The starting design was a 90-residue helical minibinder that lay against flavodoxin from Lactobacillaceae, a small electron-transfer protein, through its first and fourth helices and its C-terminal tail.

Target sequence: MKAEIIYASLTGNNEEIAEIIQNQLREHHVDTNFTEIGQADAFDLPVADLIVIVPYTYGEGDLPEEGLDFFDDLQDVNLSGTVFGVAGSGDRWYAEDYCKAVVEFDHQLETTGATQGVQPLFIDLHPEDADEQRLDDFTTSLIKTATQLGV

Starting binder sequence: SERKKRIYALYRRMYELLKQIAEDPSKAEEIMKEIEKVMKEVEEVSGGEIVYDDEFIKEIREIVEEMKGELKERKKLFHKILKKIFRKKR

Modelled complex:
């Protein structure tokens, strides 16, 4: 089982979340690849069993600028047979715009034919111990869904 | 790396200080002095790869002054500053 972990981080929070997910996947013997979103190619994703995206939300609910090409390219990729999950850190200060990029990436991945392995996960600012536990549940659900689908 | 983790810690400190100005612009002058110290630390830790020259700091101070005048505009002005400080290229 191989996972692609793709992150976008402004102040390090989302890179740390992505690192926590990578460590949890590796504890379950999942091979992982770890890529910053500005360096990622959506057309390389079909070789993966699991796709994890960890984006920051910018401004008033905007996607990371370095991830816009990757986001747009997902429209043209067939990811049938893959399982995905999206998690990310935002700032509750933004109210209705909080973690909007997480929602947008989750929705975009649904258009590819990939299976949602877990509900999107929102984290406020820096991940704390309670957030690491929530990420463990997130990772466990991803692996369970992928195993049930025979990947 | 240790350098990258140190820069991220300084970025998070700067983000929090900027948000404090957006919440209470009357504290802007005192907090901007602290932000400029953090900017200097970023320059040093980055080995000069990240630079905040006097013209850049002047631009930031002008946006901060605008926050004092417009309560409804504070979130937009805060985003404008974040874009200037933390901008990532496509």
């Amino acid at each position: 089982m191989k996972a692609e972990i793709i992150y976008a981080s402004l102040t390090g929070n989302n890179e740390e979340i992505a690192e926590i997910i990578q460590n949890q996947l590796r504890e379950h013997h999942v091979d992982t690849n770890f890529t910053e979103i500005g360096q990622a190619d959506a057309f390389d994703l079909p070789v993966a069993d699991l796709i994890v995206i960890v984006p920051y939300t910018y401004g008033e609910g905007d996607l990371p600028e370095e991830g816009l090409d990757f986001f747009d390219d997902l429209q043209d990729v067939n990811l049938s047979g893959t399982v995905f999950g999206v998690a990310g850190s935002g700032d509750r200060w933004y109210a209705e715009d909080y973690c909007k990029a997480v929602v947008e990436f989750d929705h975009q991945l649904e258009t590819t034919g990939a299976t949602q392995g877990v509900q999107p996960l929102f984290i406020d600012l820096h991940p704390e111990d309670a957030d690491e536990q929530r990420l463990d549940d997130f990772t466990t659900s991803l692996i369970k869904t992928a195993t049930q689908l025979g990947v | 790396s240790e350098r990258k983790k140190r820069i991220y810690a300084l970025y998070r400190r700067m983000y929090e200080l900027l948000k404090q100005i957006a919440e209470d612009p009357s504290k802007a002058e005192e907090i901007m002095k602290e932000i400029e110290k953090v900017m200097k630390e970023v320059e040093e830790v980055s080995g000069g790869e990240i630079v905040y020259d006097d013209e850049f700091i002047k631009e930031i101070r002008e946006i901060v002054e605008e926050m004092k005048g417009e309560l409804k505009e504070r979130k937009k002005l805060f985003h404008k500053i974040l874009k200037k400080i933390f901008r990532k290229k496509r």

Binder helix 1 ran from target Glu15, past the loop bearing Thr11, to Asp91 and Trp93. Helix 4 covered the target aromatics Trp93, Tyr94 and Tyr58, and the tail reached target Glu66 and Asp69. All structures and effects came from computation, with interfaces scored rather than tested experimentally. Each mutant was built from, and compared with, the best design up to that point, termed the working design.

## Mutant 1: positions 15 and 68

The binder mutant p.Tyr15Leu/p.Lys68Asn scored far below the starting design. Tyr15, on helix 1, had hydrogen-bonded to target Asp91, whereas the loop residue Lys68 had no lasting partner. The mutant could not be placed reliably on the target. Since leucine cannot donate a side-chain hydrogen bond, the swap at 15 was the likelier cause.

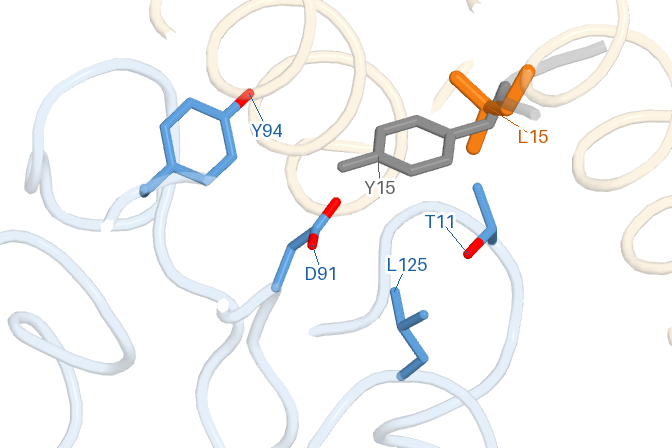
The p.Tyr15Leu swap laid onto the earlier pose, with the old side chain gray, the new one orange, and target Thr11, Asp91, Tyr94 and Leu125 blue. Only one of the repeated predictions is pictured each time, with dashes for its possible hydrogen bonds; the text goes by what most predictions agree on, which may be fewer bonds.

## Mutant 2: positions 75 and 78

Predicted affinity was lower for p.Lys75His/p.Phe78Ala, both on helix 4. His75 rested against target Trp93 and Tyr94 but lacked the lysine's hydrogen bond to the Trp93 backbone. Ala78 no longer reached the rings that Phe78 had covered, and binder Lys83 lost its backbone hydrogen bond with target Tyr58. Either swap could have loosened this helix.

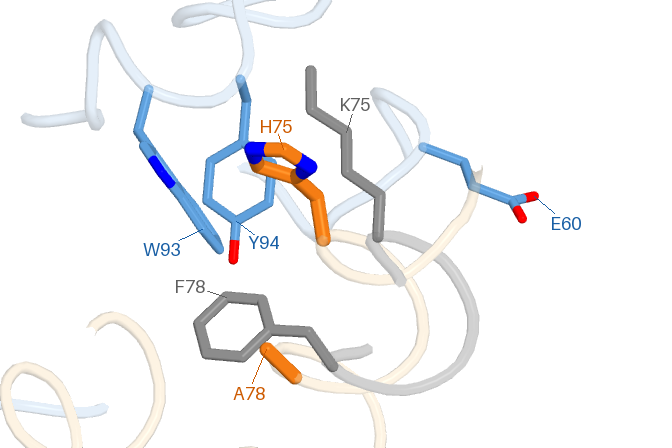
The p.Lys75His/p.Phe78Ala swaps beside target Glu60, Trp93 and Tyr94.

## Mutant 3: positions 78 and 88

The pair p.Phe78Trp/p.Lys88Tyr was predicted to be very harmful. Phe78 had sat against target Trp93 and Tyr94, while Lys88, in the tail, had touched target Glu66 and hydrogen-bonded to the Ser9 backbone. An indole may have crowded the aromatic patch, or tyrosine may have suited the acidic surroundings less than lysine, but no dependable complex emerged to show which.

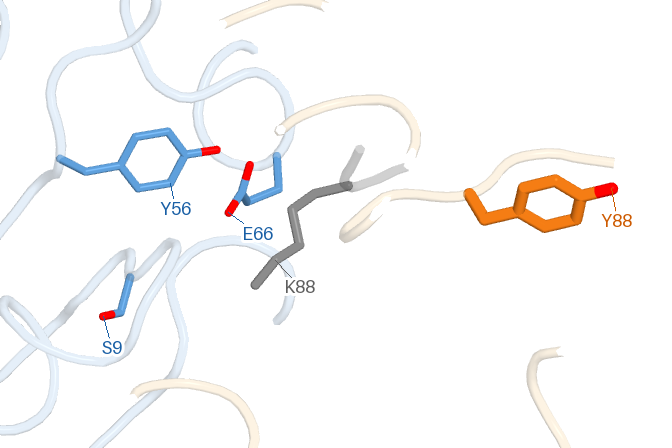
The p.Lys88Tyr swap overlaid on the earlier pose, near target Ser9, Tyr56 and Glu66.

## Mutant 4: positions 19 and 22

On helix 1, p.Lys19Met/p.Ala22Trp was expected to reduce affinity sharply. Both original residues had lain against target Trp93, and Lys19 had also formed a salt bridge with target Asp91. The mutant's placement was uncertain. Methionine removed the charge, and tryptophan added bulk where a methyl group had fitted, so both were plausible causes.

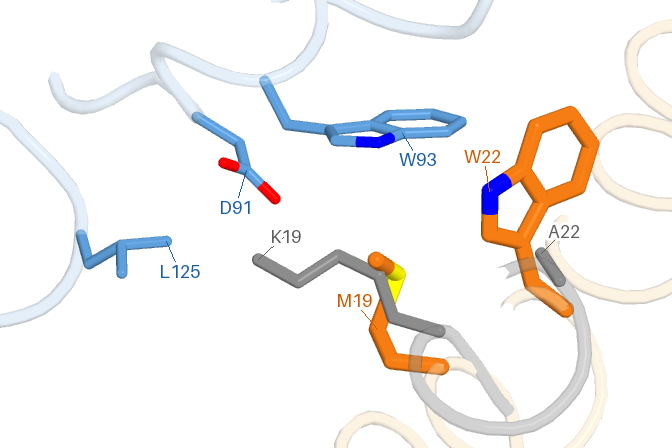
The p.Lys19Met/p.Ala22Trp swaps with target Asp91, Trp93 and Leu125.

## Mutant 5: positions 12 and 75

With p.Arg12Met/p.Lys75Tyr, the binder scored far below the working design. Arg12 had hydrogen-bonded to the backbone of target Thr11 and touched His126; Lys75 had bonded similarly to the Trp93 backbone. No trustworthy binding mode was found, perhaps because each helix had lost a long, flexible donor able to reach the target's main chain.

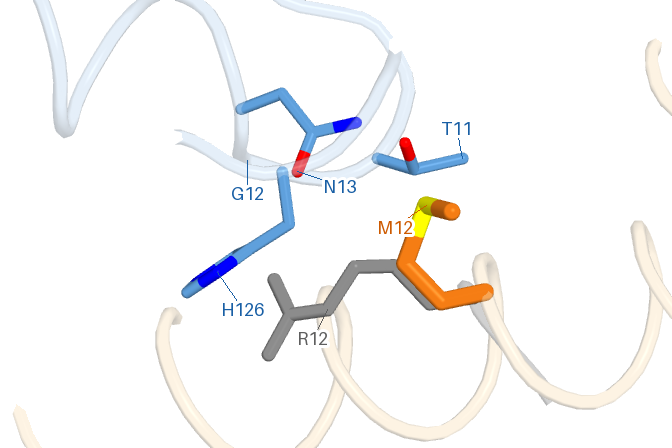
The p.Arg12Met swap superimposed on the earlier pose, with target Thr11, Gly12, Asn13 and His126.

## Mutant 6: positions 79 and 90

The pair p.His79Thr/p.Arg90Lys was predicted to be helpful, and this mutant became the working design. On helix 4, the smaller Thr79 preserved both the contact with target Gly59 and the hydrogen bond to Tyr94. The terminal Lys90 kept the salt bridge to target Asp69 and also nestled against it. However, binder Glu23 lost its hydrogen bond to target Trp93, and binder Lys83 its bridge to target Glu65, so the contacts did not clearly explain the gain.

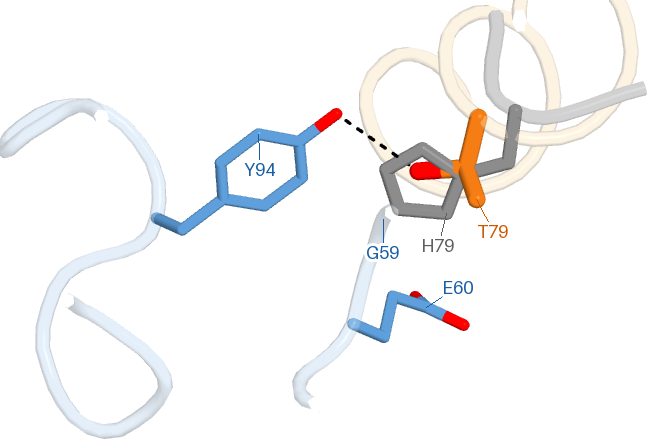
The p.His79Thr swap beside target Gly59, Glu60 and Tyr94.

## Mutant 7: positions 11 and 78

Introducing p.Tyr11His/p.Phe78Tyr lowered predicted affinity. On helix 1, His11 traded the tyrosine's packing against target Thr11 for a hydrogen bond to the Leu10 backbone. Tyr78 still met target Trp93 and Tyr94, but neighbouring Thr79 lost its bond to Tyr94. New contacts with target Ser9, Glu60 and Asp62 apparently did not compensate.

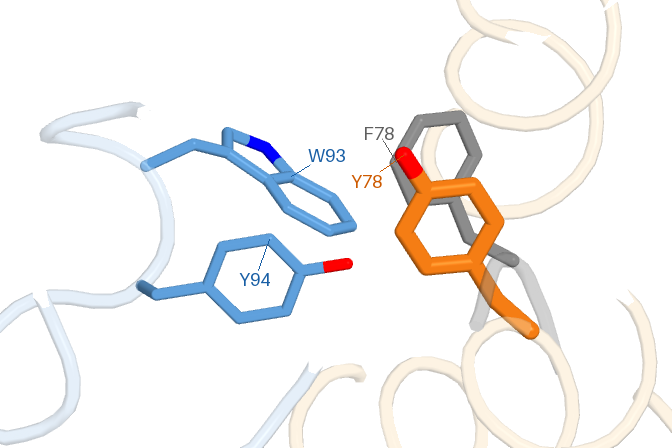
The p.Phe78Tyr swap with target Trp93 and Tyr94.

## Mutant 8: positions 15 and 83

The combination p.Tyr15Leu/p.Lys83Leu was expected to hurt badly. Lys83, on helix 4, had engaged target Tyr58 and, in this working design, formed a salt bridge with target Asp62. Leucines could supply neither that charge nor the Tyr15 hydrogen bond to target Asp91. As with the earlier Leu15 mutant, the complex could not be modelled with confidence.

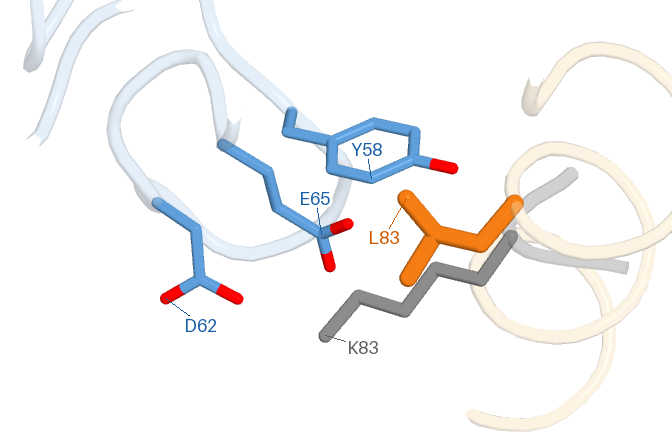
The p.Lys83Leu swap laid onto the earlier pose, near target Tyr58, Asp62 and Glu65.

## Mutant 9: positions 83 and 86

Predicted affinity was much lower for p.Lys83Met/p.Phe86Gly. Methionine kept roughly the lysine's shape without its charge for target Asp62, while glycine removed the ring that had covered target Leu10. Glycine also tends to destabilize helices and may have frayed the end of helix 4, although the model was too uncertain to give new contacts.

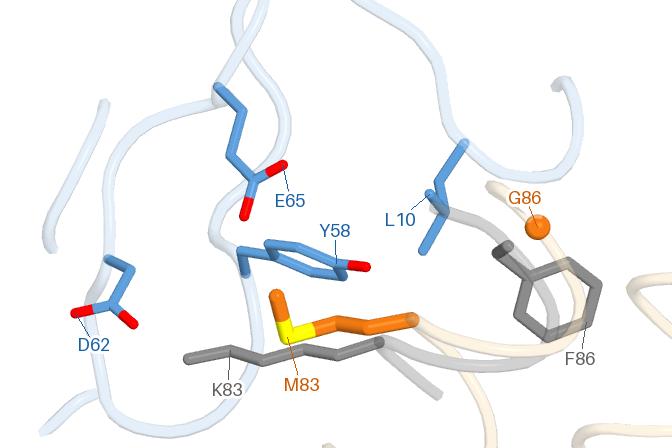
The p.Lys83Met/p.Phe86Gly swaps overlaid on the earlier pose, with target Leu10, Tyr58, Asp62 and Glu65.

## Mutant 10: positions 15 and 78

The mutant p.Tyr15Ile/p.Phe78Leu scored far below the working design. Ile15 only grazed target Thr11 and offered Asp91 no hydrogen bond, while Leu78 retained target Trp93 but not Tyr94. The binder shifted, and its Tyr8 lost a hydrogen bond to target Glu15. This again suggested that an aliphatic residue was a poor substitute for Tyr15.

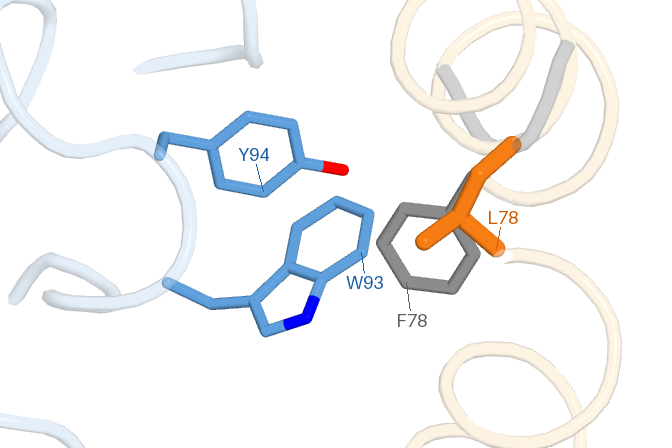
The p.Phe78Leu swap beside target Trp93 and Tyr94.

## Mutant 11: positions 11 and 58

Together, p.Tyr11Phe/p.Lys58Glu were predicted to be harmful. The binder adopted a different pose, in which Phe11 lacked the tyrosine's contact with target Thr11. Binder position 58, on helix 3, had no consistent contact before or after. The missing hydroxyl or the added negative charge toward an acidic target might have mattered; the contacts left this open.

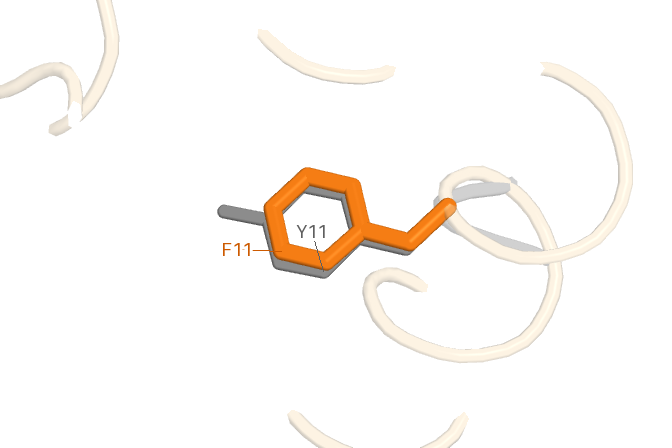
The p.Tyr11Phe swap, with the old binder laid onto the new pose and no target residue near enough to draw.

## Mutant 12: positions 79 and 90

The swaps p.Thr79Phe/p.Lys90Arg were expected to reduce affinity. In a shifted pose, Phe79 lay against target Glu65, giving up the threonine's contact with Gly59 and hydrogen bond to Tyr94. Binder Phe78 also parted from Tyr94, and Arg90 did not hold target Asp69. Because arginine had made that bridge in the starting design, the bulky, nonpolar Phe79 seemed the likelier source of the shift.

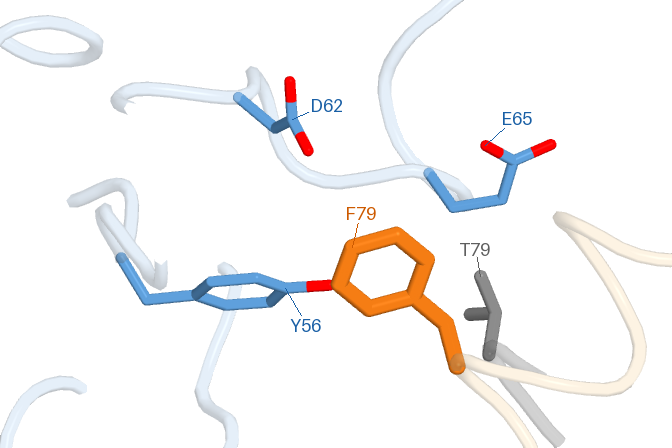
The p.Thr79Phe swap near target Tyr56, Asp62 and Glu65, with the old binder laid onto the new pose.

## Mutant 13: positions 23 and 78

Predicted affinity was much higher for p.Glu23Asn/p.Phe78Val, and both swaps were carried forward. On helix 1, Asn23 hydrogen-bonded to target Trp93, which Glu23 had only brushed. Val78 kept contact with Trp93 while releasing Tyr94.

Elsewhere, binder Lys72 and Lys76 gained salt bridges to target Glu96 and Glu60, respectively. Binder Tyr15 reached target Tyr58 as Lys83 ceased to pack there, and Lys88 lost its bond to target Ser9. A smaller residue at 78 may have let helix 4 settle, and removing a negative charge may have suited the acidic surface, but neither swap was examined alone.

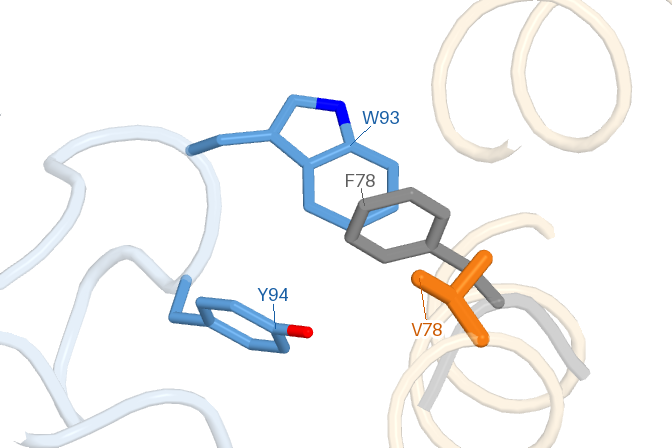
The p.Phe78Val swap with target Trp93 and Tyr94.

## Mutant 14: positions 22 and 23

The adjacent swaps p.Ala22Gly/p.Asn23Asp were predicted to be strongly harmful. Gly22 scarcely reached target Trp93, although Asp23 hydrogen-bonded to it and lay against it. Binder Tyr15 and Leu82 left target Tyr58, Lys83 returned to it, and the Lys76 bridge to target Glu60 broke. The lost methyl group, a more flexible helix and the restored negative charge were all possible causes.

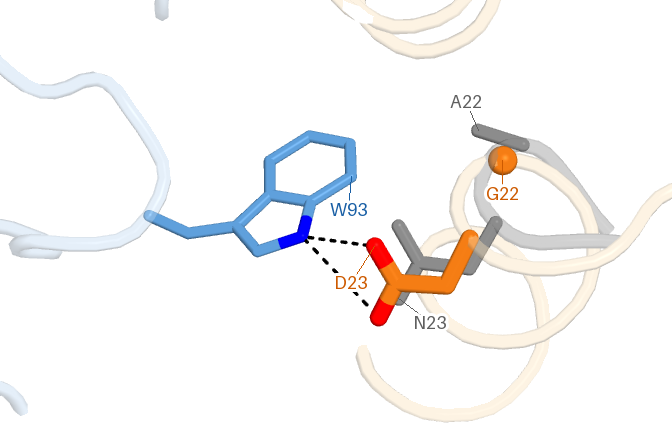
The p.Ala22Gly/p.Asn23Asp swaps beside target Trp93.

## Mutant 15: positions 79 and 83

The binder carrying p.Thr79Met/p.Lys83His scored below the working design. Met79 spread across target Tyr58, Gly59 and Tyr94 without the threonine's hydrogen bond, and His83 touched Tyr58 in place of the lysine's salt bridge to Asp62. Binder Lys72 also lost its bridge to target Glu96. Added packing seemed a poor exchange for these polar interactions.

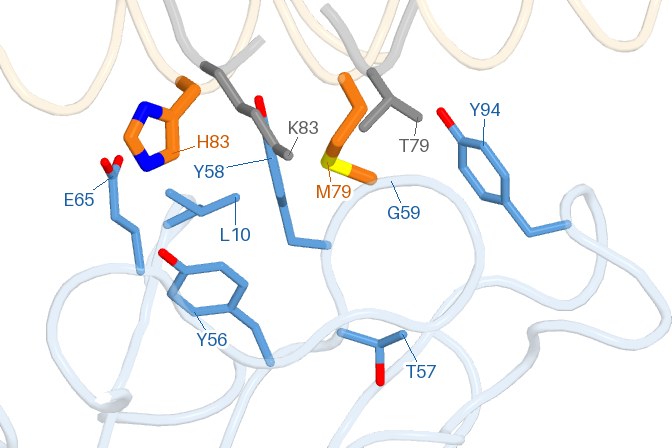
The p.Thr79Met/p.Lys83His swaps amid target residues including Tyr58, Gly59, Glu65 and Tyr94.

## Mutant 16: positions 79 and 86

The pair p.Thr79His/p.Phe86Val was expected to enhance affinity and entered the working design. The restored His79 covered target Tyr58, Gly59 and Tyr94, as methionine had, but also hydrogen-bonded to Tyr94 and the Gly59 backbone. Val86 retained target Leu10, while contact with Thr11 passed to binder Leu82. An imidazole offers both packing and polarity, which may suit this site. Yet histidine had been removed in the favorable mutant 6, so its value probably depended on the accompanying residues.

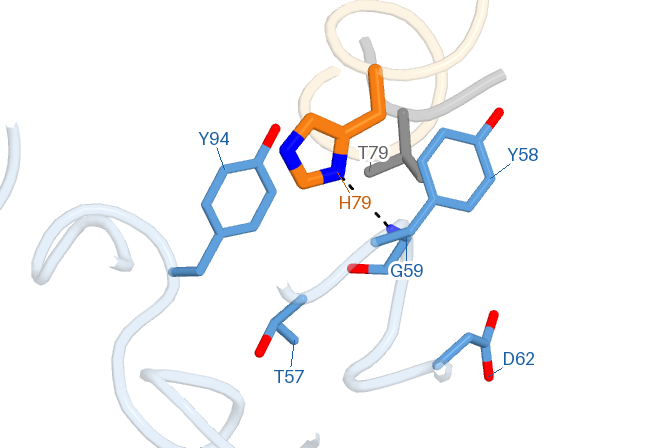
The p.Thr79His swap with target Thr57, Tyr58, Gly59, Asp62 and Tyr94.

## Mutant 17: positions 19 and 76

With p.Lys19Leu/p.Lys76Arg, predicted affinity was far lower. Lys19 had paired with target Asp91 while lying along Trp93, and Lys76 had paired with target Glu60. No reliable arrangement was obtained for the mutant. Arginine preserves the charge and leucine does not, which, together with mutant 4, pointed to position 19 without isolating it.

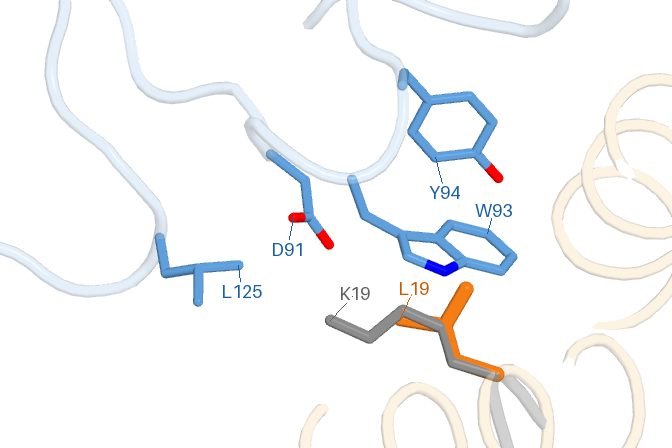
The p.Lys19Leu swap superimposed on the earlier pose, near target Asp91, Trp93, Tyr94 and Leu125.

## Mutant 18: positions 15 and 16

The swaps p.Tyr15Glu/p.Glu16Phe were expected to hurt greatly. Phe16 removed a negative charge from near target Asp91 but found no stable partner. Glu15 then put another beside that aspartate, where tyrosine had packed and donated a hydrogen bond, and binder Lys75 lost its backbone bond with target Tyr94. Repulsion in place of a hydrogen bond probably outweighed any relief at 16.

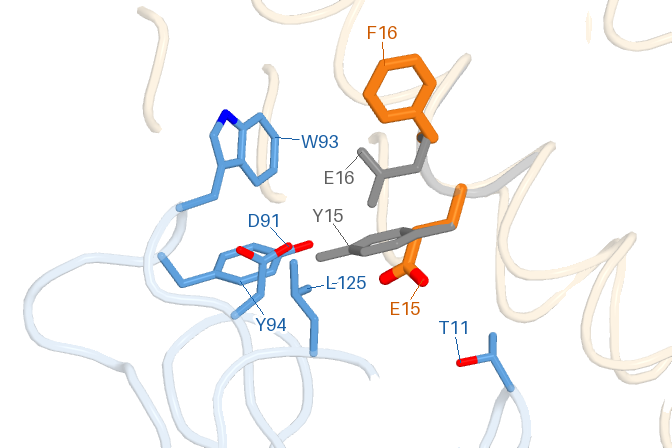
The p.Tyr15Glu/p.Glu16Phe swaps with target Thr11, Asp91, Trp93, Tyr94 and Leu125.

## The final design and the target's preferences

Mutant 16 was the best design overall and scored far above the start, from which it differed by p.Glu23Asn/p.Phe78Val/p.Phe86Val/p.Arg90Lys. Its interface was modelled with confidence.

Final binder sequence: SERKKRIYALYRRMYELLKQIANDPSKAEEIMKEIEKVMKEVEEVSGGEIVYDDEFIKEIREIVEEMKGELKERKKLVHKILKKIVRKKK

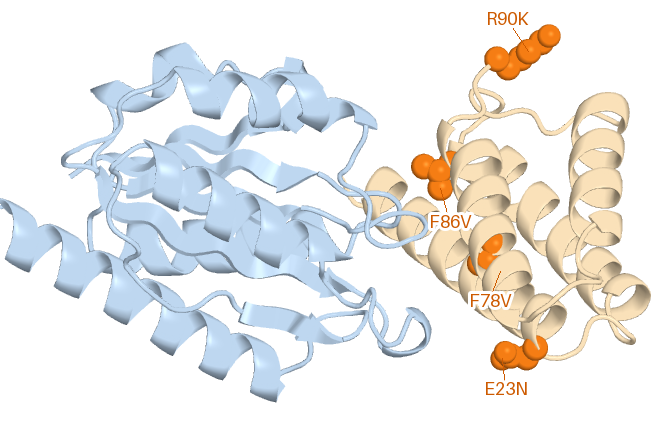
The whole final complex, with the target pale blue, the binder pale orange and side chains differing from the start as orange spheres.

The predictions favored a binder that surrounded target Trp93 and offered hydrogen-bond donors and positive charges to the nearby carboxylates, although paired swaps left each residue's role an inference. On helix 1, this meant Tyr15 and Lys19 facing target Asp91, with a small Ala22 and a neutral, polar Asn23 against Trp93. Binder Tyr8, Tyr11 and Arg12 held the loop around target Thr11.

On helix 4, the favored design had compact, hydrophobic valines at 78 and 86, against target Trp93 and Leu10, and Lys75 reaching the Trp93 backbone. Position 79 did best with histidine or threonine, both able to hydrogen-bond to target Tyr94. Binder Lys72, Lys76, Lys83 and Arg87 matched the acidic surface formed by target Glu96, Glu60, Glu65 and Glu66.

The predictions disfavored mutants with aliphatic or acidic residues at 15, uncharged residues at 12, 19, 75 or 83, nonpolar residues at 79, tryptophan at 22 or 78, or glycine in the contacting helices.